# Fitting a minibinder to a YcgL domain

How do you grip a surface where oily side chains sit right beside charged ones? That is the problem posed by this site on the YcgL domain-containing protein IPMB12_08750. Its methionines and aromatic rings invite nonpolar packing, but its arginines and exposed backbone groups need polar partners if a binder displaces their water.

Here we rank variants of an 89-residue minibinder, one swap per step, each made on the running best. Every structure and outcome is computed rather than measured, with each effect judged by how a prediction model scores the interface.

The target: MWCFIYRSTKKMGSYLYIEKENDFSPVPEELMKLFGKPVFAMKLYLDDARKLAAATPQEIKQKMAEQGYFLQMLREDDFKI

The starting binder: GIKLKEYNYIIEHKGIEVKATAELYDNKTVIIEMSYNGSLYMLKANLKKPGATREYIENVKGGIGDPMTDEDYEDVVKISIQVIKKVRQ

Predicted structure:
């Protein structure tokens, strides 16, 4: 499956994955307020055999099926300020 | 740490324009994000000492997309040094 990944303008290191380009309707309004204006970062094909750097395709697909989006936050352990 | 400033740069590397965003914090920490070679990278640098050297880069994380190759790591580090130089100008 294809997904479209956007970066947060309010919190660098937060990334939002959606199934349809520019369609944020599945994302809770409260989350979108915290995330800010999304900026397109990249398009990614989720093949189950593909090894990704942080999350697995299976994990991303599961969240996409359950809620229609996936939120990834890279700022936790290694990027505390 | 409190964010003092945000920078948006275009860095030319090996004939390619790389867009990088940097956040400067009051404790001299800089967080850099860039899209390079089909992946997104985020890294942390410590700018307590003057200059711009790879030793100031504390973490490099390829988080989105394919895993980082050794060559991608070296490129991201070199691009990040250029970002640090611009932040200090």
């Amino acid at each position: 499956m294809w997904c479209f990944i956007y970066r947060s303008t309010k919190k660098m290191g937060s990334y939002l994955y959606i199934e349809k380009e520019n369609d944020f309707s599945p994302v809770p309004e409260e989350l979108m307020k915290l995330f800010g204006k999304p900026v397109f970062a990249m398009k990614l094909y989720l093949d189950d055999a593909r090894k990704l750097a942080a999350a697995t395709p299976q994990e991303i697909k599961q969240k996409m099926a359950e809620q229609g989006y996936f939120l990834q936050m890279l700022r936790e352990d290694d990027f505390k300020i | 740490g409190i964010k003092l400033k945000e920078y948006n740069y275009i860095i030319e590397h090996k004939g390619i324009e790389v867009k990088a965003t940097a956040e400067l914090y009051d404790n001299k920490t800089v967080i850099i994000e860039m899209s390079y070679n089909g992946s997104l990278y985020m890294l942390k640098a410590n700018l307590k000492k003057p200059g711009a050297t790879r030793e100031y880069i504390e973490n490099v994380k390829g988080g989105i997309g394919d895993p980082m190759t050794d060559e991608d790591y070296e490129d991201v580090v070199k691009i990040s040094i250029q970002v640090i130089k611009k932040v200090r100008q």

In the starting model, the binder's strands lie against target residues including M12, Y15 and F79, while a binder loop runs alongside target residues R50 to A53.

## Step 1: I31H

Q: Is I31H beneficial, detrimental or neutral?

A: Neutral, in the prediction. On the binder's third strand, I31 rests against target M12 and I81. Histidine replaces that packing with a hydrogen bond to target R75. Neighbouring contacts also shift, and the gains and losses seem to cancel. I31 stays.

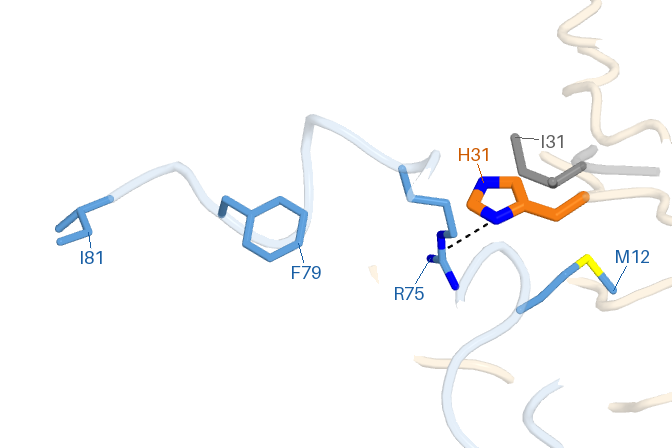
I31H near target M12, R75, F79 and I81, with the old side chain gray, the new one orange and target residues blue. Each close-up shows one of several predicted models, with close polar atoms joined by dashes; the text follows the consensus of the predictions, so the two can differ.

## Step 2: I32V

Q: Would I32V set this binder back?

A: No, predicted binding stands about still. Binder I32 only grazes target M12, and the shorter valine makes no lasting contact, so there seems little to lose here. The running best is unchanged.

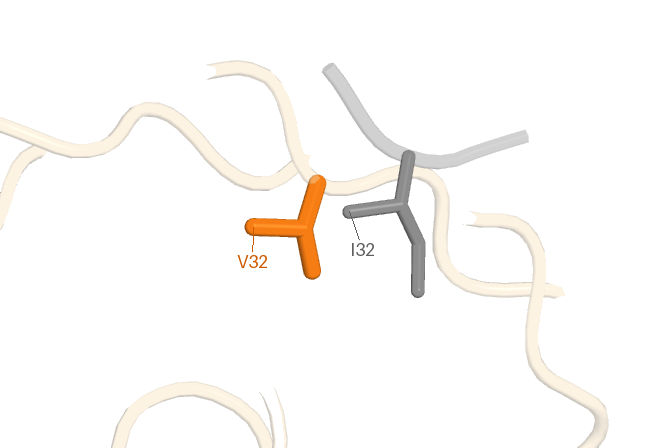
I32V, with no target residue close enough to draw.

## Step 3: G65K

Q: Which is predicted to bind more tightly, the G65K variant or the running best?

A: The running best. In the binder's loop, G65 forms a backbone-to-backbone hydrogen bond with target A53. With lysine, the model cannot place the binder reliably. That close approach may need glycine's small size or flexibility, and G65 stays.

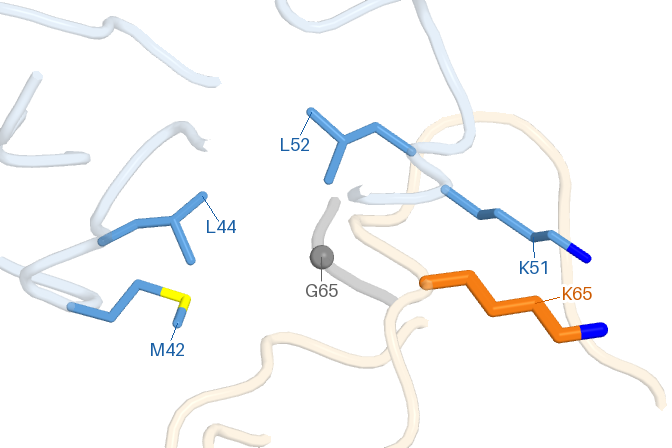
G65K with target M42, L44, K51 and L52.

## Step 4: L43F

Q: Does L43F make the binder stickier?

A: No, it is predicted to be about equally sticky. On the fourth strand, binder L43 brushes target F79, while phenylalanine finds no steady partner. Elsewhere, the binder gains packing on target I81 but loses contacts with target A41, D78 and F79. The swap is dropped.

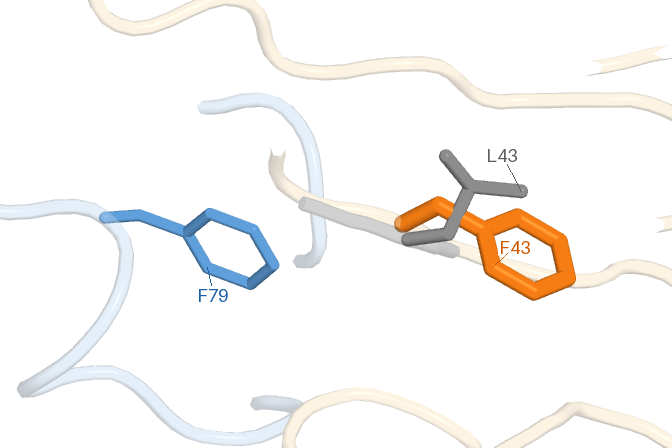
L43F beside target F79.

## Step 5: K61R

Q: Is complex formation favoured or disfavoured by K61R?

A: Neither, according to the model. On the fifth strand, binder K61 lies against target F79. Arginine keeps that contact and adds packing and a salt bridge with target D78. The cost of pulling those charges from water may offset the gain. K61 stays.

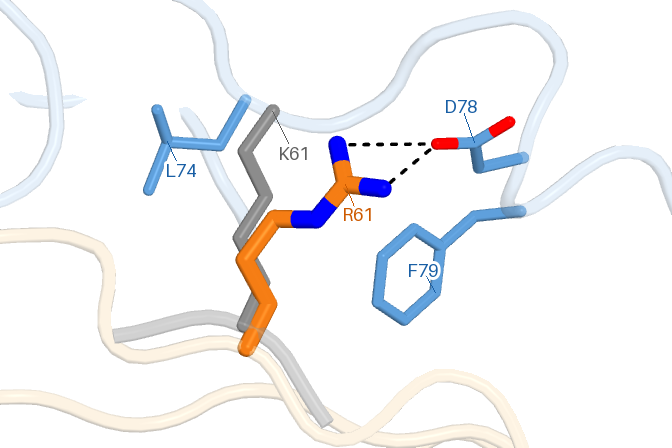
K61R with target L74, D78 and F79.

## Step 6: L43V

Q: Which label fits L43V: beneficial, detrimental or neutral?

A: Beneficial, as computed, and it becomes the running best. Like leucine, valine only skims target F79, so the contacts do not explain the gain. Perhaps valine, which branches nearer the backbone than leucine or phenylalanine, better supports the binder's strand.

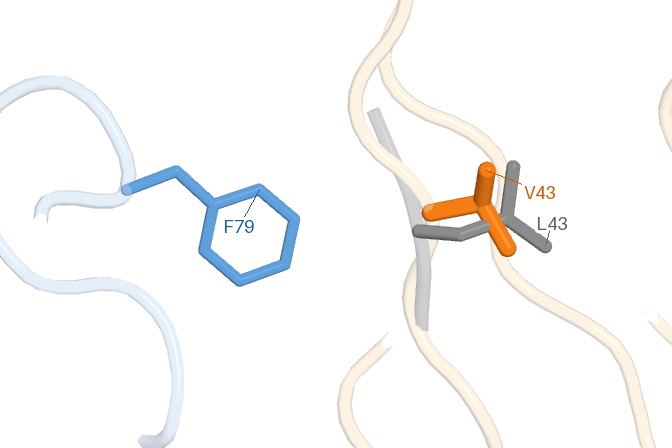
L43V beside target F79.

## Step 7: G1P

Q: Would G1P be a move backward?

A: No, more like standing still, in the prediction. The binder's first residue has no consistent contact as glycine. Proline touches target I81, as does binder T29 in this variant, but packing between chain ends may be too loose to matter. G1 stays.

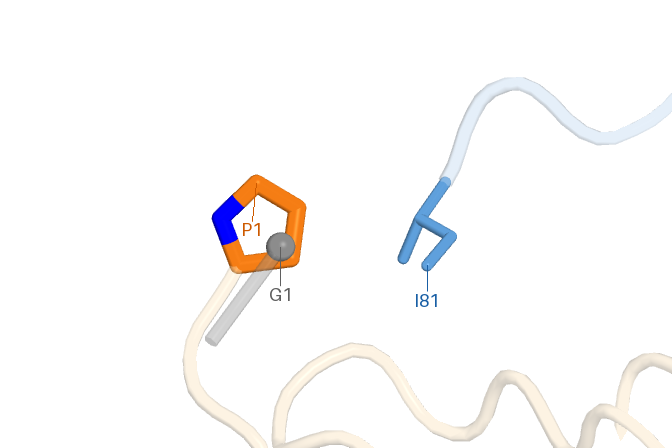
G1P beside target I81.

## Step 8: M42W

Q: Between the M42W variant and the running best, which should bind more tightly?

A: The running best, the model predicts. On the fourth strand, binder M42 nestles against target M12, G13 and F79. Tryptophan leaves the binding arrangement uncertain. Its rigid double ring probably cannot fit where flexible methionine does, and methionine stays.

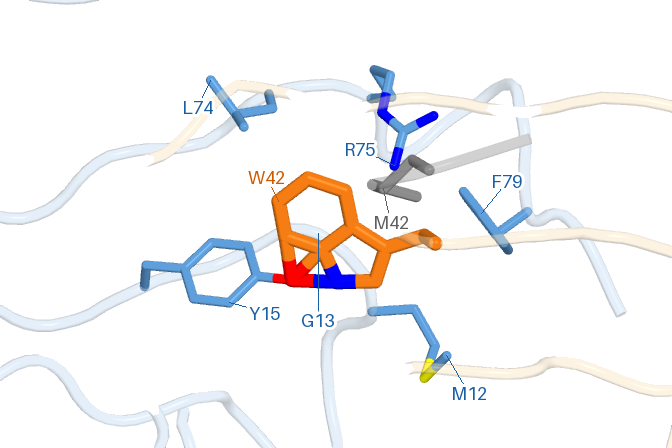
M42W among target M12, G13, Y15, L74, R75 and F79.

## Step 9: T21L

Q: Is the binder any stickier with T21L?

A: No, its modelled stickiness is about the same. On the second strand, binder T21 packs against target M12, whereas leucine only grazes target M12 and R7. Binder M42 picks up a contact with target R75, possibly compensating. T21 stays.

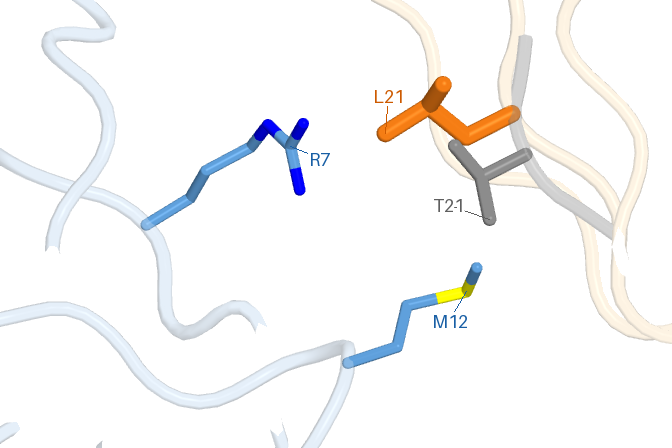
T21L with target R7 and M12.

## Step 10: E23F

Q: Does E23F favour or disfavour the complex?

A: It favours the complex in the prediction, and is carried forward. On the second strand, binder E23 touches target M12 and forms a salt bridge with target R75. Phenylalanine gives up the bridge and lies against both target M12 and R7. An aromatic face suits methionine and arginine's flat, charged tip, which may explain the gain. Binder G1 and T29 also engage target I81, although binder Y25 loses its hydrogen bond to target R75.

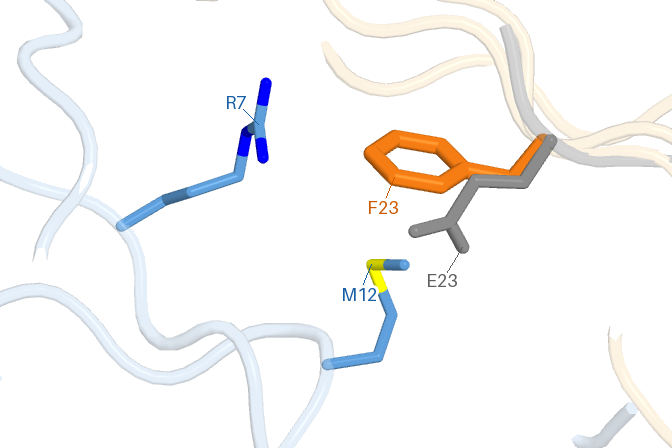
E23F with target R7 and M12, the old binder laid onto the new pose.

## Step 11: F23L

Q: Beneficial, detrimental or neutral: what is F23L?

A: Detrimental to predicted binding. Leucine loses the ring's contact with target R7 and scarcely reaches target M12. Being nonpolar is apparently not enough here, and the reach or flat face of the ring seems to matter. F23 stays.

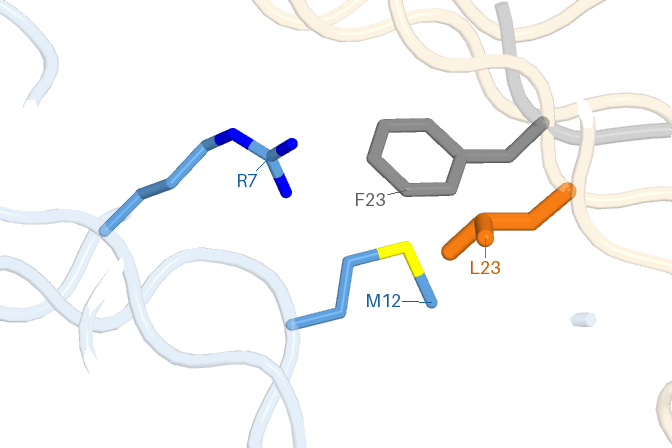
F23L with target R7 and M12.

## Step 12: T21F

Q: Would the binder lose ground with T21F?

A: Yes, predicted binding worsens. Binder T21 now only brushes target R7, while phenylalanine presses against target R7 and V39. Further contacts appear elsewhere, so the contacts offer no clear reason for the decline. The running best keeps threonine.

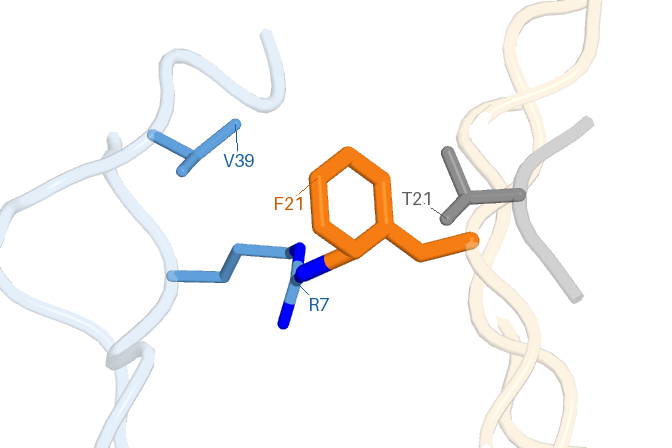
T21F with target R7 and V39.

## Step 13: P67K

Q: Which holds the target more tightly in the model, the P67K variant or the running best?

A: The running best. In the binder's loop, P67 sits against target K51 and L52. Lysine trades that packing for a backbone hydrogen bond with target K51. It may also loosen the loop, and it brings positive charge to an already positive patch. P67 stays.

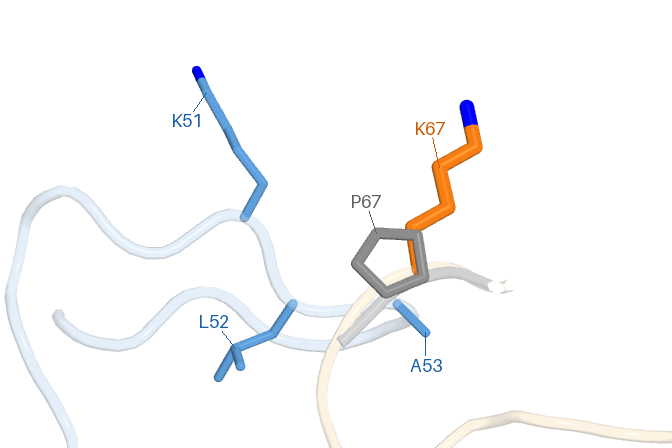
P67K with target K51, L52 and A53.

## Step 14: L40Y

Q: Does L40Y make for a stickier binder?

A: No, it is predicted to be less sticky. On the fourth strand, both leucine and tyrosine contact target Y15 and A41. With tyrosine, however, binder E33 loses its hydrogen bond to target Y15 and its packing against target R7. The larger ring may disturb that cluster, despite a new salt bridge from binder E6 to target R7. L40 stays.

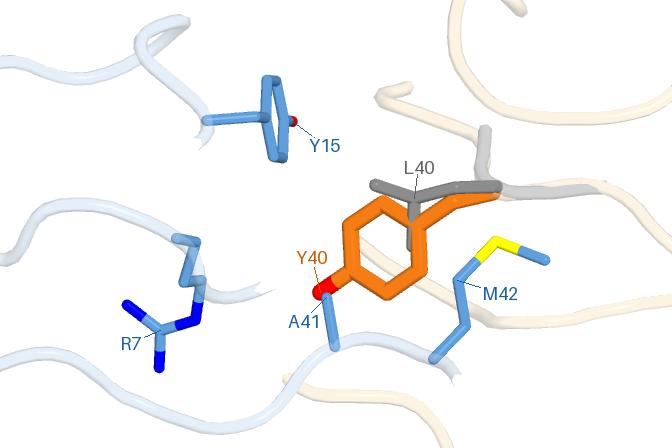
L40Y with target R7, Y15, A41 and M42.

## Step 15: D66Q

Q: Is complex formation favoured or disfavoured by D66Q?

A: Disfavoured, as computed. Binder D66 forms a salt bridge from the loop to target R50. Neutral glutamine only skims target R50 and K51, and binder P67 slips off target L52. The negative charge probably helps hold this loop in place, and D66 stays.

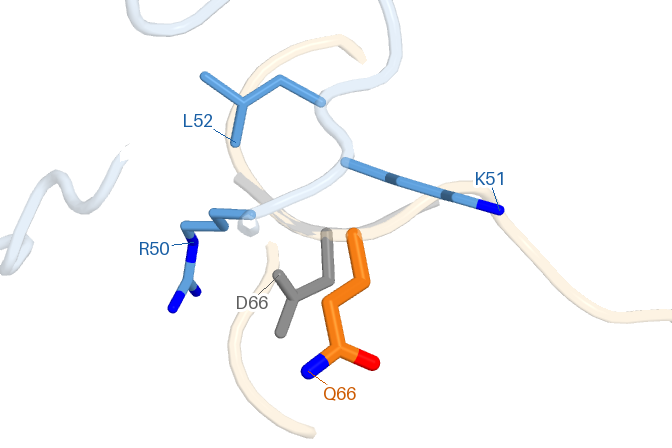
D66Q with target R50, K51 and L52.

## Step 16: G63V

Q: Should we call G63V beneficial, detrimental or neutral?

A: Beneficial in the prediction, and it joins the running best. On the fifth strand, binder G63 makes a backbone hydrogen bond to target Q72. Valine keeps it and adds packing against target Y15 and L74, plausibly filling space that glycine leaves empty. Its preference for strands may help too.

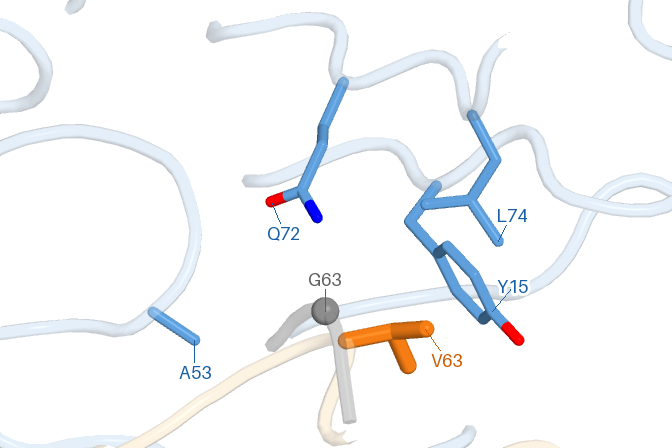
G63V with target Y15, A53, Q72 and L74.

## Step 17: V63I

Q: Would V63I be a setback?

A: No, predicted binding holds about level. Isoleucine keeps valine's contacts with target Y15 and L74, and the backbone bond to target Q72. The extra carbon seems to be tolerated without adding anything useful. V63 stays.

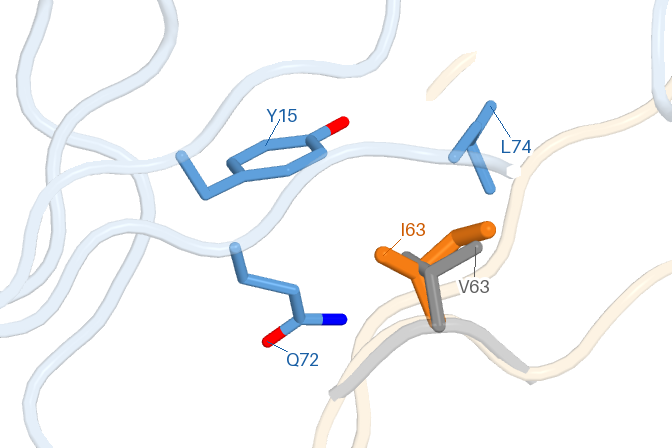
V63I with target Y15, Q72 and L74.

## Step 18: E33W

Q: Compare the E33W variant with the running best: which is expected to bind more tightly?

A: The running best, by a wide margin. On the third strand, binder E33 packs against target R7 and Y15, forming a salt bridge with the first and a hydrogen bond with the second. Tryptophan yields no trustworthy model of the complex, probably because it removes the charge and crowds the site. E33 stays.

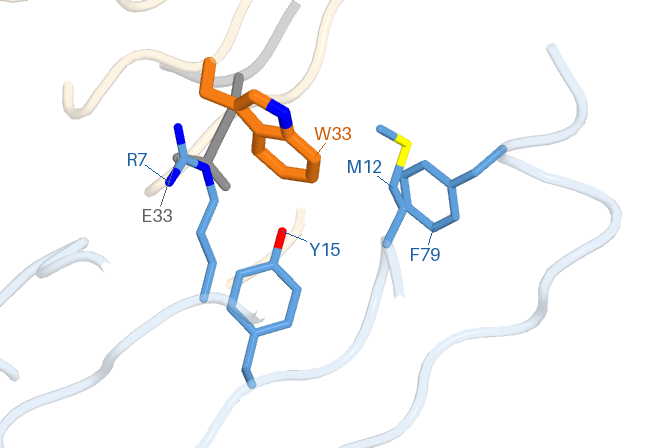
E33W with target R7, M12, Y15 and F79.

## Step 19: S35V

Q: Does S35V make this binder stickier?

A: Yes, stickier in the prediction, and the swap is kept. On the third strand, serine and valine alike only graze target A41 and M42, so their own contacts do not explain it. Binder P67 regains target L52, while binder L40 loses target A41. Valine may act indirectly by steadying the strand.

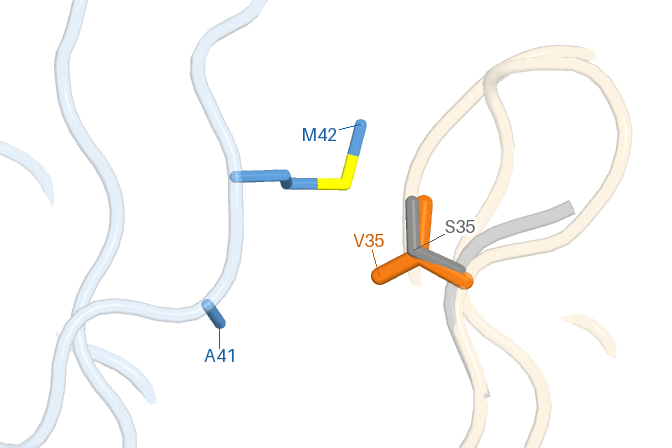
S35V with target A41 and M42.

## The overall best

The best design carries L43V, E23F, G63V and S35V. It ranks far above the start, and its interface is predicted with confidence.

Its sequence: GIKLKEYNYIIEHKGIEVKATAFLYDNKTVIIEMVYNGSLYMVKANLKKPGATREYIENVKGVIGDPMTDEDYEDVVKISIQVIKKVRQ

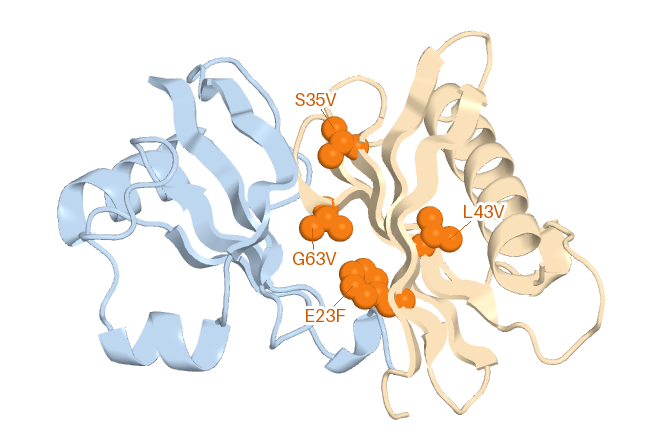
The whole final complex, with the target pale blue, the binder pale orange and side chains that differ from the start as orange spheres.

## What this target wants

The predictions favour a closely fitted nonpolar centre. Binder L40, M42, V63 and I64 gather around target Y15, with binder M42 also reaching target M12, L74 and F79. Valine or isoleucine serves at binder position 63, while position 23 does best with an aromatic ring against target R7 and M12. Valine is also preferred at binder positions 35 and 43, possibly for strand support.

They also favour specific polar partners: binder E33 for target R7 and Y15, and binder D66 for target R50. On either side of that aspartate, keep G65 for its backbone bond to target A53, and P67 for its packing against target K51 and L52. Binder positions 1, 31 and 61, near the target's tail, tolerate the alternatives tried.

Avoid large rings at binder positions 21, 33, 40 and 42, lysine at 65 or 67, and loss of the charge at 66. In these models, extra contacts alone do not ensure a better rank, and a side chain seems to help when it suits both the space available and the backbone carrying it.